# Side-chain changes in a minibinder against a sulfatase

The starting design is a 69-residue minibinder that lays its second helix across strands and loops of its target, a sulfatase. All structures and binding effects described here are computed predictions, not experimental measurements.

Target sequence: MRGRDRHEGTSTGMLSEWSAECGADDPVLVVPWSSPDGELEWVDLREDPYALDDIHEANDHPALMAALRALNGPRSPVFTAKCDVWTMDSDELEAARMELMVEDAVATAGMVSYIDMVWRERTIFASRPRMEQMLYRLDRMAVELSYSLAQVEYILRPAVVELEGAVGEGFAVTLYVKAVGVDEAEAAERWDEALRAVTALLRAKELLGR

Starting binder sequence: SKELEEAKAAREKLKKEFAAFVAQAKEDEENGDSGISRSARHYLTRKTIDTFQERLLQLRLLIEALEAQ

Structure prediction before any mutation:
Amino acid sequence: MRGRDRHEGTSTGMLSEWSAECGADDPVLVVPWSSPDGELEWVDLREDPYALDDIHEANDHPALMAALRALNGPRSPVFTAKCDVWTMDSDELEAARMELMVEDAVATAGMVSYIDMVWRERTIFASRPRMEQMLYRLDRMAVELSYSLAQVEYILRPAVVELEGAVGEGFAVTLYVKAVGVDEAEAAERWDEALRAVTALLRAKELLGR
Amino acid sequence: SKELEEAKAAREKLKKEFAAFVAQAKEDEENGDSGISRSARHYLTRKTIDTFQERLLQLRLLIEALEAQ
């Protein structure tokens, strides 16, 4: 697979695509992480699910809170690192309208989030071909989601993860979920629904091979 | 050792650079006059933060290895 290849879904389901940013100059995701002043630190939500209430990015966004809870839950294939959520500016909104092929009147506001995800299975985490196969499966599964005005993008990235005293090199995925609407409330509602749907895909037995 | 002292100094310098970057990024966000879209600024800021984190991890691992000698 060449570096920044993209694979788009079909027009009958949620717009879905994936790409890889694994070139020599692309940034490496690191776990654990901390802010320079130590006030913000990565928390392994698999070990301390109650720390979820301290995640600043999720305070006003129940869908992000629910996604983090589900993705770090006992049967999830992944755990999470960083996340964020914001409203689209005019340039982001214009790009989203072009990608979704919608008129300005339908999409005057937009919302976007990301979640950095790390596969828990070491043999998957360490294997670019296996990670790409996971993204291919996720991309195909999005076809079955009946969500207009929303899109998902999976970005494969290099990662270095230190857990339990062992450092491993491998690959992580940044999940972007975007949605638009006639105002901020509608955009947030569509984003909420899209994020919940994509989170359910990540937890689906079809992805886990169960 | 001299190598250990140099590694610790490099880590402290990098922490200061990281803190200065974060402080500047907060100031730029409050002013809103970057000349680039918020999406582009968000991506560049995130890329830079990831790079600082990777460099700090490598220095910590180096320091730990030197201390174990």
């Amino acid at each position: 697979m060449r570096g920044r290849d993209r694979h788009e879904g079909t027009s009958t389901g949620m717009l879905s695509e994936w790409s890889a940013e694994c070139g020599a100059d692309d940034p490496v995701l690191v776990v654990p992480w901390s802010s320079p002043d130590g006030e913000l630190e990565w928390v392994d939500l698999r070990e301390d699910p109650y720390a979820l209430d301290d995640i600043h990015e999720a305070n006003d966004h129940p869908a992000l809170m629910a996604a983090l809870r589900a993705l770090n839950g006992p049967r999830s294939p992944v755990f999470t690192a960083k996340c964020d959520v914001w409203t689209m500016d005019s340039d982001e909104l214009e790009a989203a309208r072009m990608e979704l092929m919608v008129e300005d009147a339908v999409a005057t506001a937009g919302m976007v989030s990301y979640i950095d995800m790390v596969w828990r299975e070491r043999t998957i985490f360490a294997s670019r071909p296996r990670m790409e196969q996971m993204l291919y499966r996720l991309d195909r599964m999005a076809v079955e989601l009946s969500y207009s005005l929303a899109q998902v993008e999976y970005i494969l990235r290099p990662a270095v993860v230190e857990l339990e005293g062992a450092v491993g090199e491998g690959f992580a995925v940044t999940l972007y979920v975007k949605a638009v609407g006639v105002d901020e409330a509608e955009a947030a509602e569509r984003w909420d629904e899209a994020l919940r749907a994509v989170t359910a895909l990540l937890r689906a037995k079809e992805l886990l091979g169960r | 050792s001299k190598e250990l002292e140099e590694a610790k100094a490099a880590r402290e310098k990098l922490k200061k650079e990281f803190a200065a970057f974060v402080a500047q990024a907060k100031e730029d966000e409050e002013n809103g006059d970057s000349g680039i879209s918020r999406s582009a600024r968000h991506y560049l800021t995130r890329k830079t933060i990831d790079t600082f984190q990777e460099r700090l991890l490598q220095l910590r691992l180096l320091i730990e290895a030197l201390e174990a000698q």

Near the beginning of helix 2, binder R38 and S39 meet target D89 and E92. In the middle, binder H42, R46 and D50 face strands bearing charged and aromatic residues, including target K82, D84, W86, R157 and Y176. Farther along, binder E54, L57 and L61 rest against target valines. Helix 1 adds a small patch, where binder F18, A19 and V22 touch target P36.

## Y43K

Under Y43K, the interface is predicted to become neither stronger nor weaker. Binder Y43, on helix 2, only grazes target E21, and the lysine only grazes target Y176. One marginal contact replaces another, which may be why little changes. The starting design remains the baseline, the best design so far, on which each new variant is built.

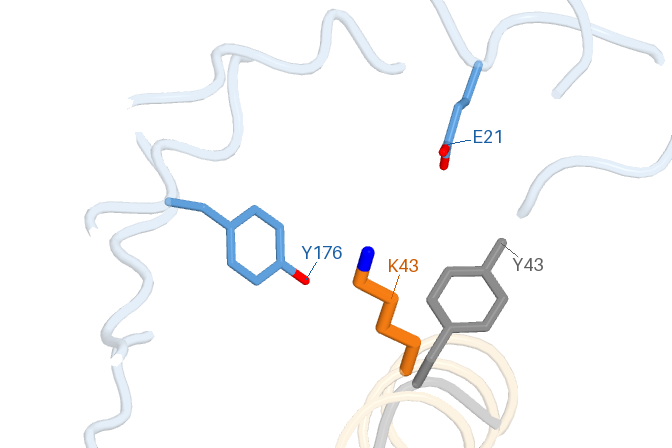
Y43K, with the old side chain in gray, the new one in orange, and target E21 and Y176 in blue. These views use one predicted model apiece and draw its polar contacts as dashes; some don't hold up in repeat predictions, and the text doesn't count them.

## E54Q

The E54Q mutant is expected to bind the target much as the baseline does. Glutamate and glutamine at this helix 2 position both lie against target V28 and V30. The mutation removes a charge while keeping a similar polar shape, so charge alone seems to matter little here. The binder keeps E54.

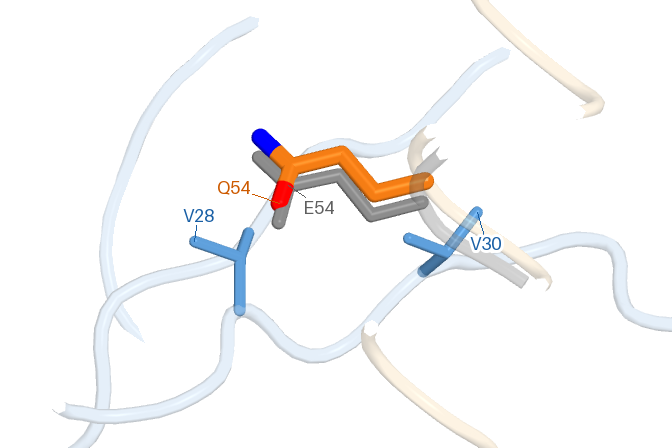
E54Q beside target V28 and V30.

## R38V

Carrying R38V, the binder is predicted to bind like the baseline. Binder R38 touches target D89 and hydrogen-bonds to it through the binder's backbone. Valine preserves both interactions and adds contact with target W86. A backbone hydrogen bond needs no particular side chain, which may explain the tolerance. R38 stays.

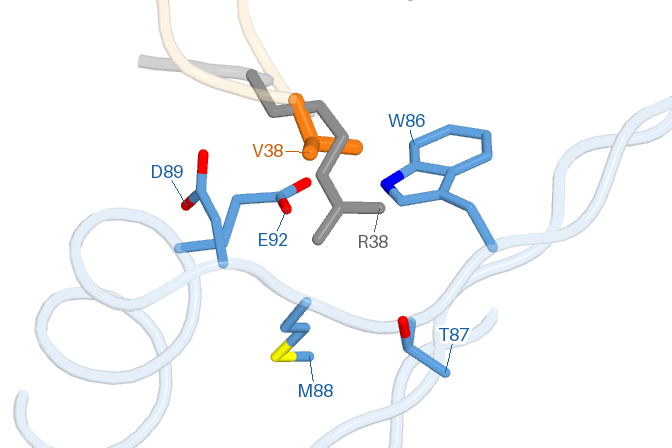
R38V with target W86, T87, M88, D89 and E92.

## H42K

Under H42K, the modelled interface becomes stronger. Binder H42, on helix 2, hydrogen-bonds to target D84 and touches D84, W86 and Y114. Lysine forms a salt bridge with D84 and still lies against W86, though it leaves Y114.

Histidine is mostly uncharged at neutral pH, whereas lysine carries a full positive charge on a flexible chain, so better pairing with the aspartate is the likely reason. The gain comes even though binder E54 loses contact with target V30, and binder L61 with target V167. K42 enters the baseline.

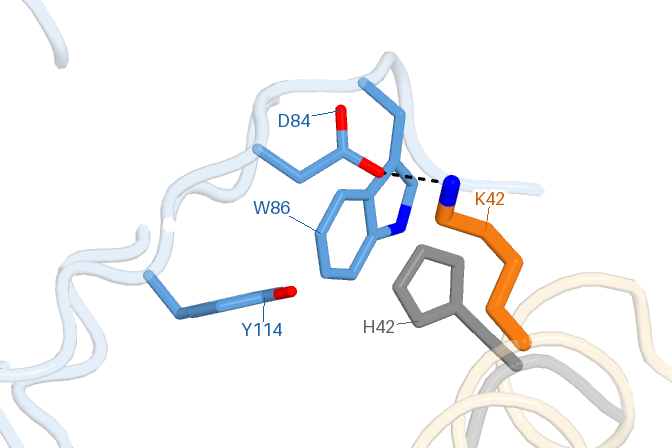
H42K with target D84, W86 and Y114.

## K47R

The K47R mutant is predicted to bind the target more avidly than the baseline. Binder K47, midway along helix 2, simply rests on P27 in a target loop. Arginine keeps that contact and adds a salt bridge with target D26 and a hydrogen bond to the backbone of target D25. Both side chains are positive, so the advantage probably lies in arginine's reach and its broad guanidinium group, which can engage neighboring acceptors at once. R47 is carried forward.

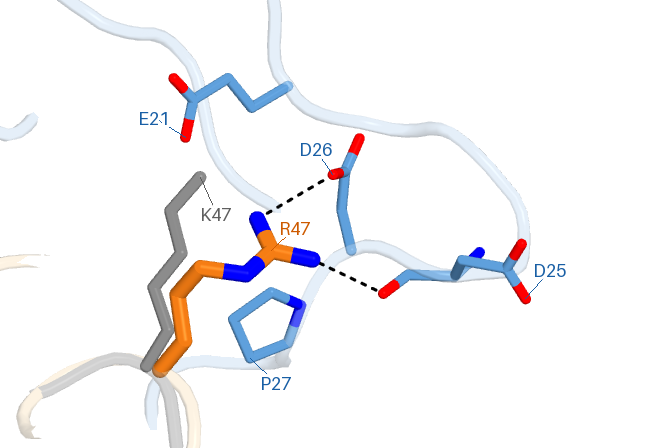
K47R with target E21, D25, D26 and P27.

## E54H

Carrying E54H, the binder is computed to bind better than the baseline. Binder E54 now touches only target V28, while histidine reaches both V28 and V30. Since glutamine made no clear difference earlier, the flat ring covering the valines is a more plausible cause than the loss of charge alone.

Other contacts shift too. Binder Q53 leaves target V30 and W33 and hydrogen-bonds to target K82, binder L61 regains target V167, and binder E64 comes near the like charge of target E162. H54 joins K42 and R47 in the baseline.

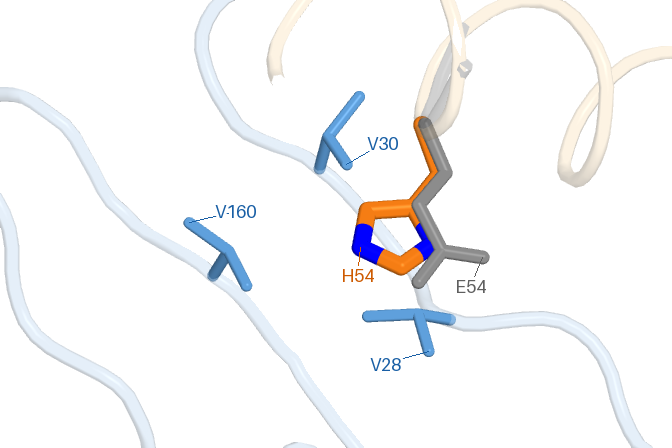
E54H with target V28, V30 and V160.

## D50W

Under D50W, the predicted strength of the interface stays about the same. Binder D50, on helix 2, touches target P27 and forms salt bridges with target K82 and R157. Tryptophan gives up the bridges and spreads over target P27, L29 and R157. Elsewhere, binder R46 loses its hydrogen bond to target Y176, and binder S39 shifts its hydrogen bonding from target D89 to E92. Added nonpolar contact may roughly repay the lost charge pairing. D50 is retained.

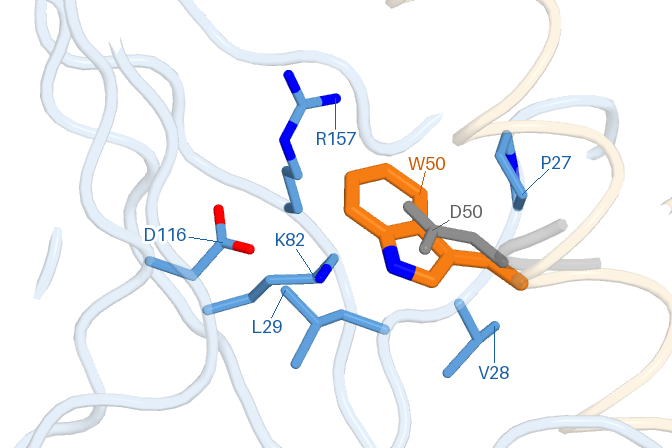
D50W with target P27, V28, L29, K82, D116 and R157.

## Q53M

The Q53M mutant is expected to bind less avidly than the baseline. Binder Q53, on helix 2, hydrogen-bonds to target K82 and to the backbone of target S34. Methionine lacks the amide that makes these bonds and settles against target V30 and W33 instead, while binder L57 loses its own contact with V30. The new hydrophobic contacts apparently do not make up for the losses, and Q53 stays.

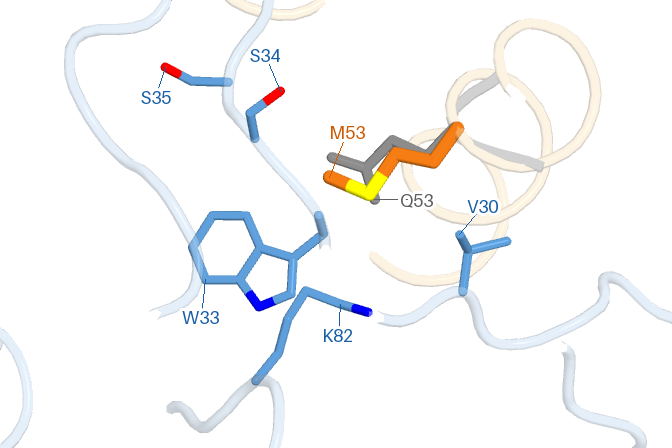
Q53M with target V30, W33, S34, S35 and K82.

## H54Y

Carrying H54Y, the binder has about the same predicted affinity as the baseline. Tyrosine covers target V28 and V30 as histidine does. Binder E64 is no longer close to target E162, without evident benefit. The result fits the idea that a ring suits these valines and that a larger one adds little. The baseline keeps H54.

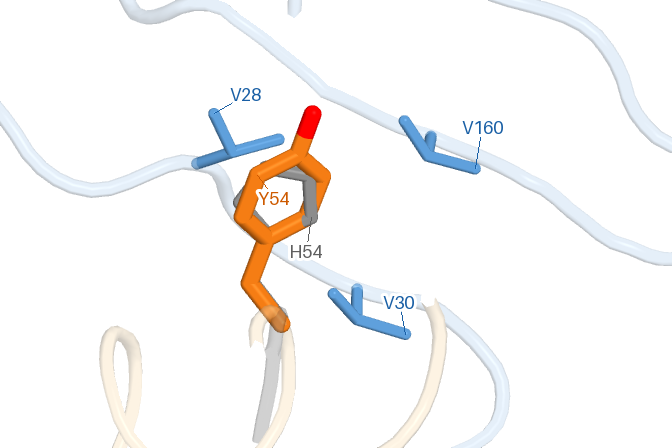
H54Y beside target V28, V30 and V160.

## R38L

Under R38L, the computed interface is neither stronger nor weaker. In the current baseline, binder R38 hydrogen-bonds to the backbone of target T87. Leucine loses that bond, leans on target W86 and D89, and preserves the bond from the binder's backbone to D89. As with valine, a nonpolar side chain is accommodated without a net gain, so R38 remains.

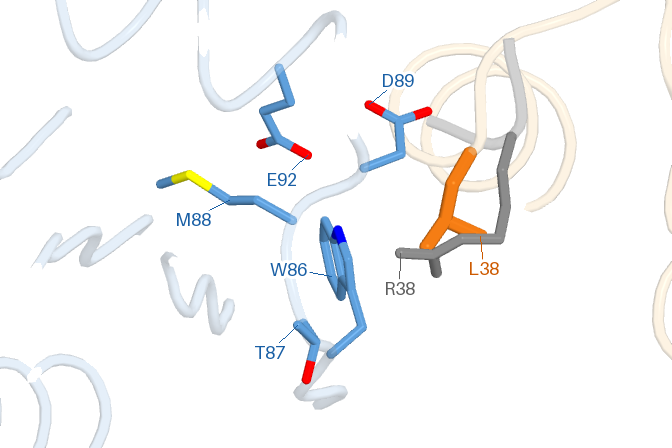
R38L with target W86, T87, M88, D89 and E92.

## A19Y

The A19Y mutant should, by prediction, bind much as the baseline does. Binder A19, on helix 1, touches target P36, and the far larger tyrosine finds no additional partner. Extra bulk seems to be of little use when it reaches nothing new. A19 is kept.

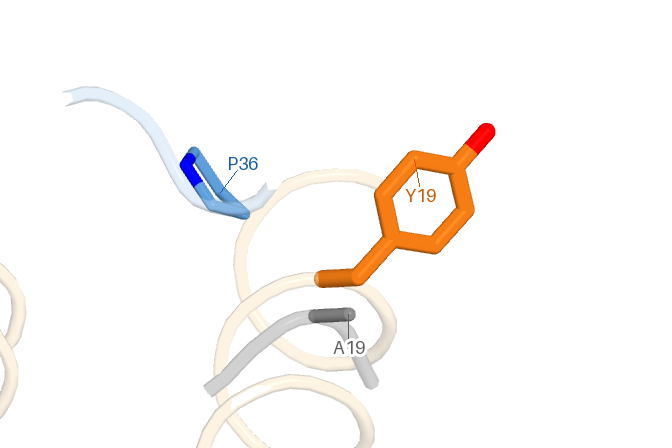
A19Y beside target P36.

## R47E

Carrying R47E, the binder is predicted to bind worse than the baseline. Binder R47 now forms salt bridges with target E21 and D26 and hydrogen-bonds to the backbone of target D25. Glutamate loses these, keeps the contact with target P27, and puts a negative charge near E21. Among other shifts, binder Y43 loses a hydrogen bond to target E21.

Lysine, arginine and glutamate together suggest that this acidic loop prefers a positive group able to reach its oxygens. R47 stays.

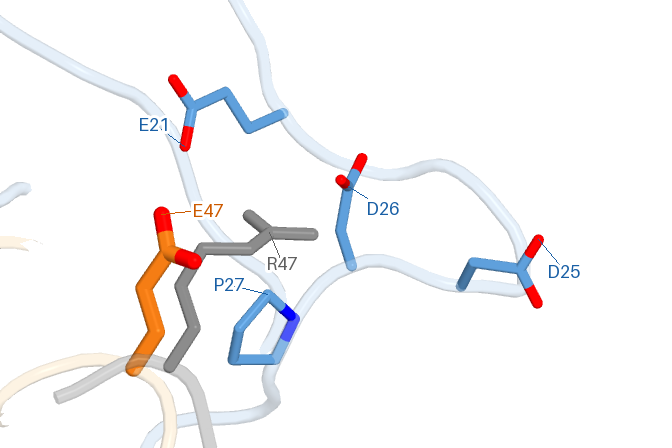
R47E with target E21, D25, D26 and P27.

## A19F

Under A19F, the interface is expected to keep about the same strength. Phenylalanine, like alanine and tyrosine at this helix 1 position, contacts only target P36. Aromatic rings often stack well on proline, but here a ring brings no apparent advantage, with or without a hydroxyl. The baseline is unchanged.

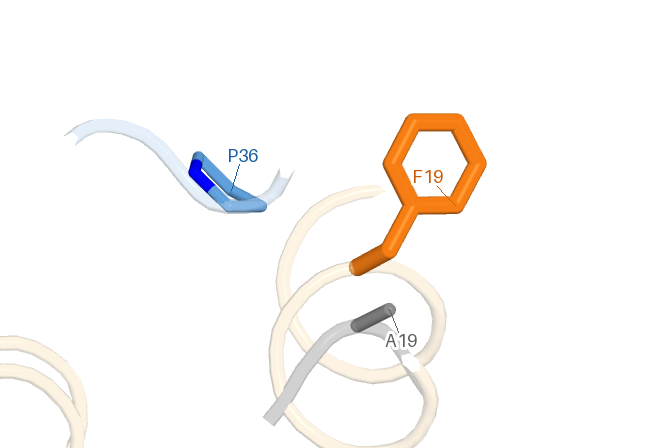
A19F beside target P36.

## R38K

The R38K mutant is predicted to bind about as avidly as the baseline. Lysine keeps the positive charge and the backbone hydrogen bond to target D89, and it touches that residue, but it loses arginine's bond to the backbone of target T87. Binder R46 also gains a hydrogen bond to target T174. Valine, leucine and lysine all fare like arginine, suggesting that the shared backbone interaction matters more than the side chain. R38 is retained.

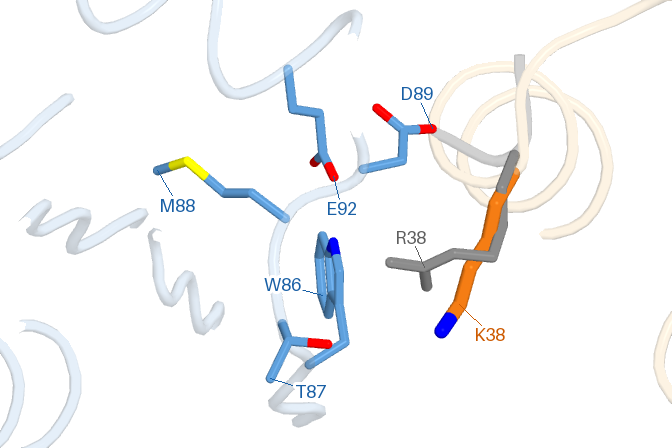
R38K with target W86, T87, M88, D89 and E92.

## F18A

Carrying F18A, the binder is modelled to bind like the baseline. Alanine on helix 1 still touches target P36, as phenylalanine does. Binder I49 now also reaches P36, and binder K26 gains a salt bridge with target D37. These additions may offset the missing ring, or the ring may contribute little. F18 stays.

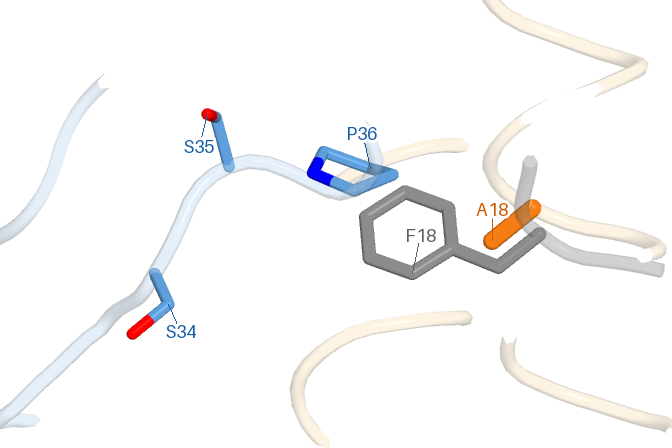
F18A with target S34, S35 and P36.

## F18I

Under F18I, the predicted interface becomes weaker. Isoleucine also touches target P36, so the local contacts do not explain the result, and alanine's tolerance argues against blaming the lost ring.

On helix 2, binder Q53 loses its hydrogen bond to target K82, and binder D50 and L57 lose contact with target P27 and V30 respectively, although binder I49 and Q53 gain other contacts. The β-branched side chain may alter how the helices sit, but this is tentative. The baseline keeps F18.

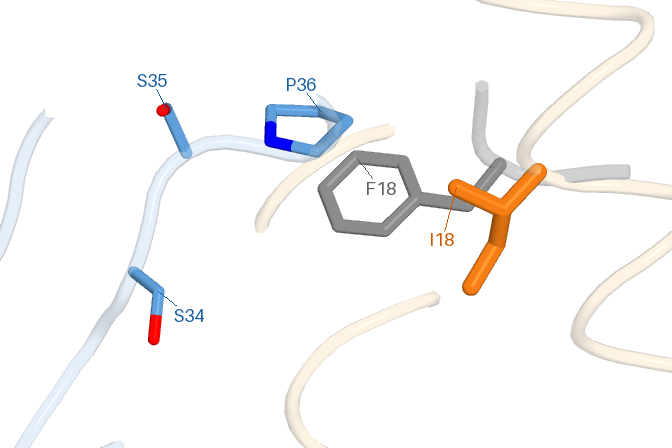
F18I with target S34, S35 and P36.

## R46S

The R46S mutant is expected to bind more avidly than the baseline. Binder R46, on helix 2, lies against target Y114 and hydrogen-bonds to target Y176. Serine gives up Y176 but both touches and hydrogen-bonds to Y114. Nearby, binder R38 gains contact with target W86 and a hydrogen bond to target T87, while binder S39 gains one to W86.

A small side chain may let this end of the helix settle more comfortably against the target's aromatic residues. There are losses too, including the salt bridge from binder R47 to target D26, but the balance is favorable and S46 is carried forward.

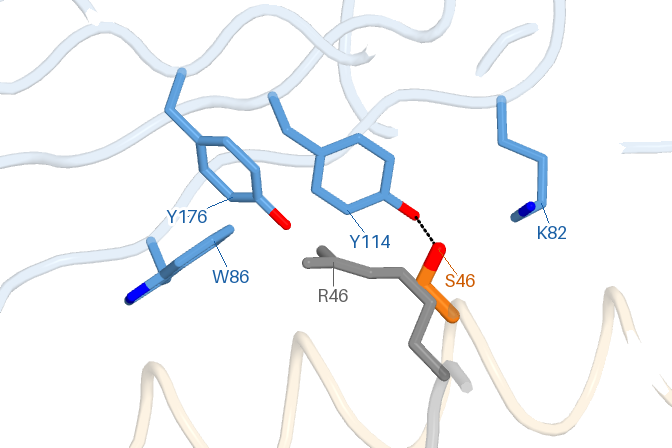
R46S with target K82, W86, Y114 and Y176.

## The design with H42K, R46S, K47R and E54H

The best design overall combines H42K, R46S, K47R and E54H, all on helix 2. It is predicted to bind far better than the starting design, and its interface is modelled with confidence.

Final binder sequence: SKELEEAKAAREKLKKEFAAFVAQAKEDEENGDSGISRSARKYLTSRTIDTFQHRLLQLRLLIEALEAQ

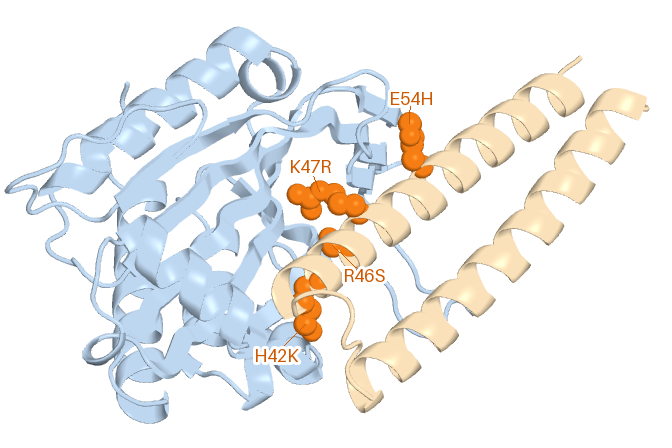
The final complex, with the target in pale blue, the binder in pale orange, and the side chains changed from the start as orange spheres.

## What this target wants from a binder

The predictions favor an interface carried by helix 2, with each side chain matched to its own patch of the target. They favor lysine at binder position 42 to pair with target D84, a small hydrogen-bonding residue such as serine at 46 beside target Y114, arginine at 47 for the target's acidic loop around E21 and D26, and a histidine or tyrosine ring at 54 over target V28 and V30. Glutamine at 53 is worth keeping, probably for polar contacts such as its bond to the backbone of target S34. Binder S39, L57 and R60 also engage target E92, V160 and E162 respectively, though no variant tests them.

Binder positions 19, 38, 43 and 50 accept the replacements tried without clear predicted benefit, even when these add bulk. The predictions argue against a negative charge at 47, methionine in place of the amide at 53, and isoleucine at 18, where phenylalanine and alanine serve about equally well.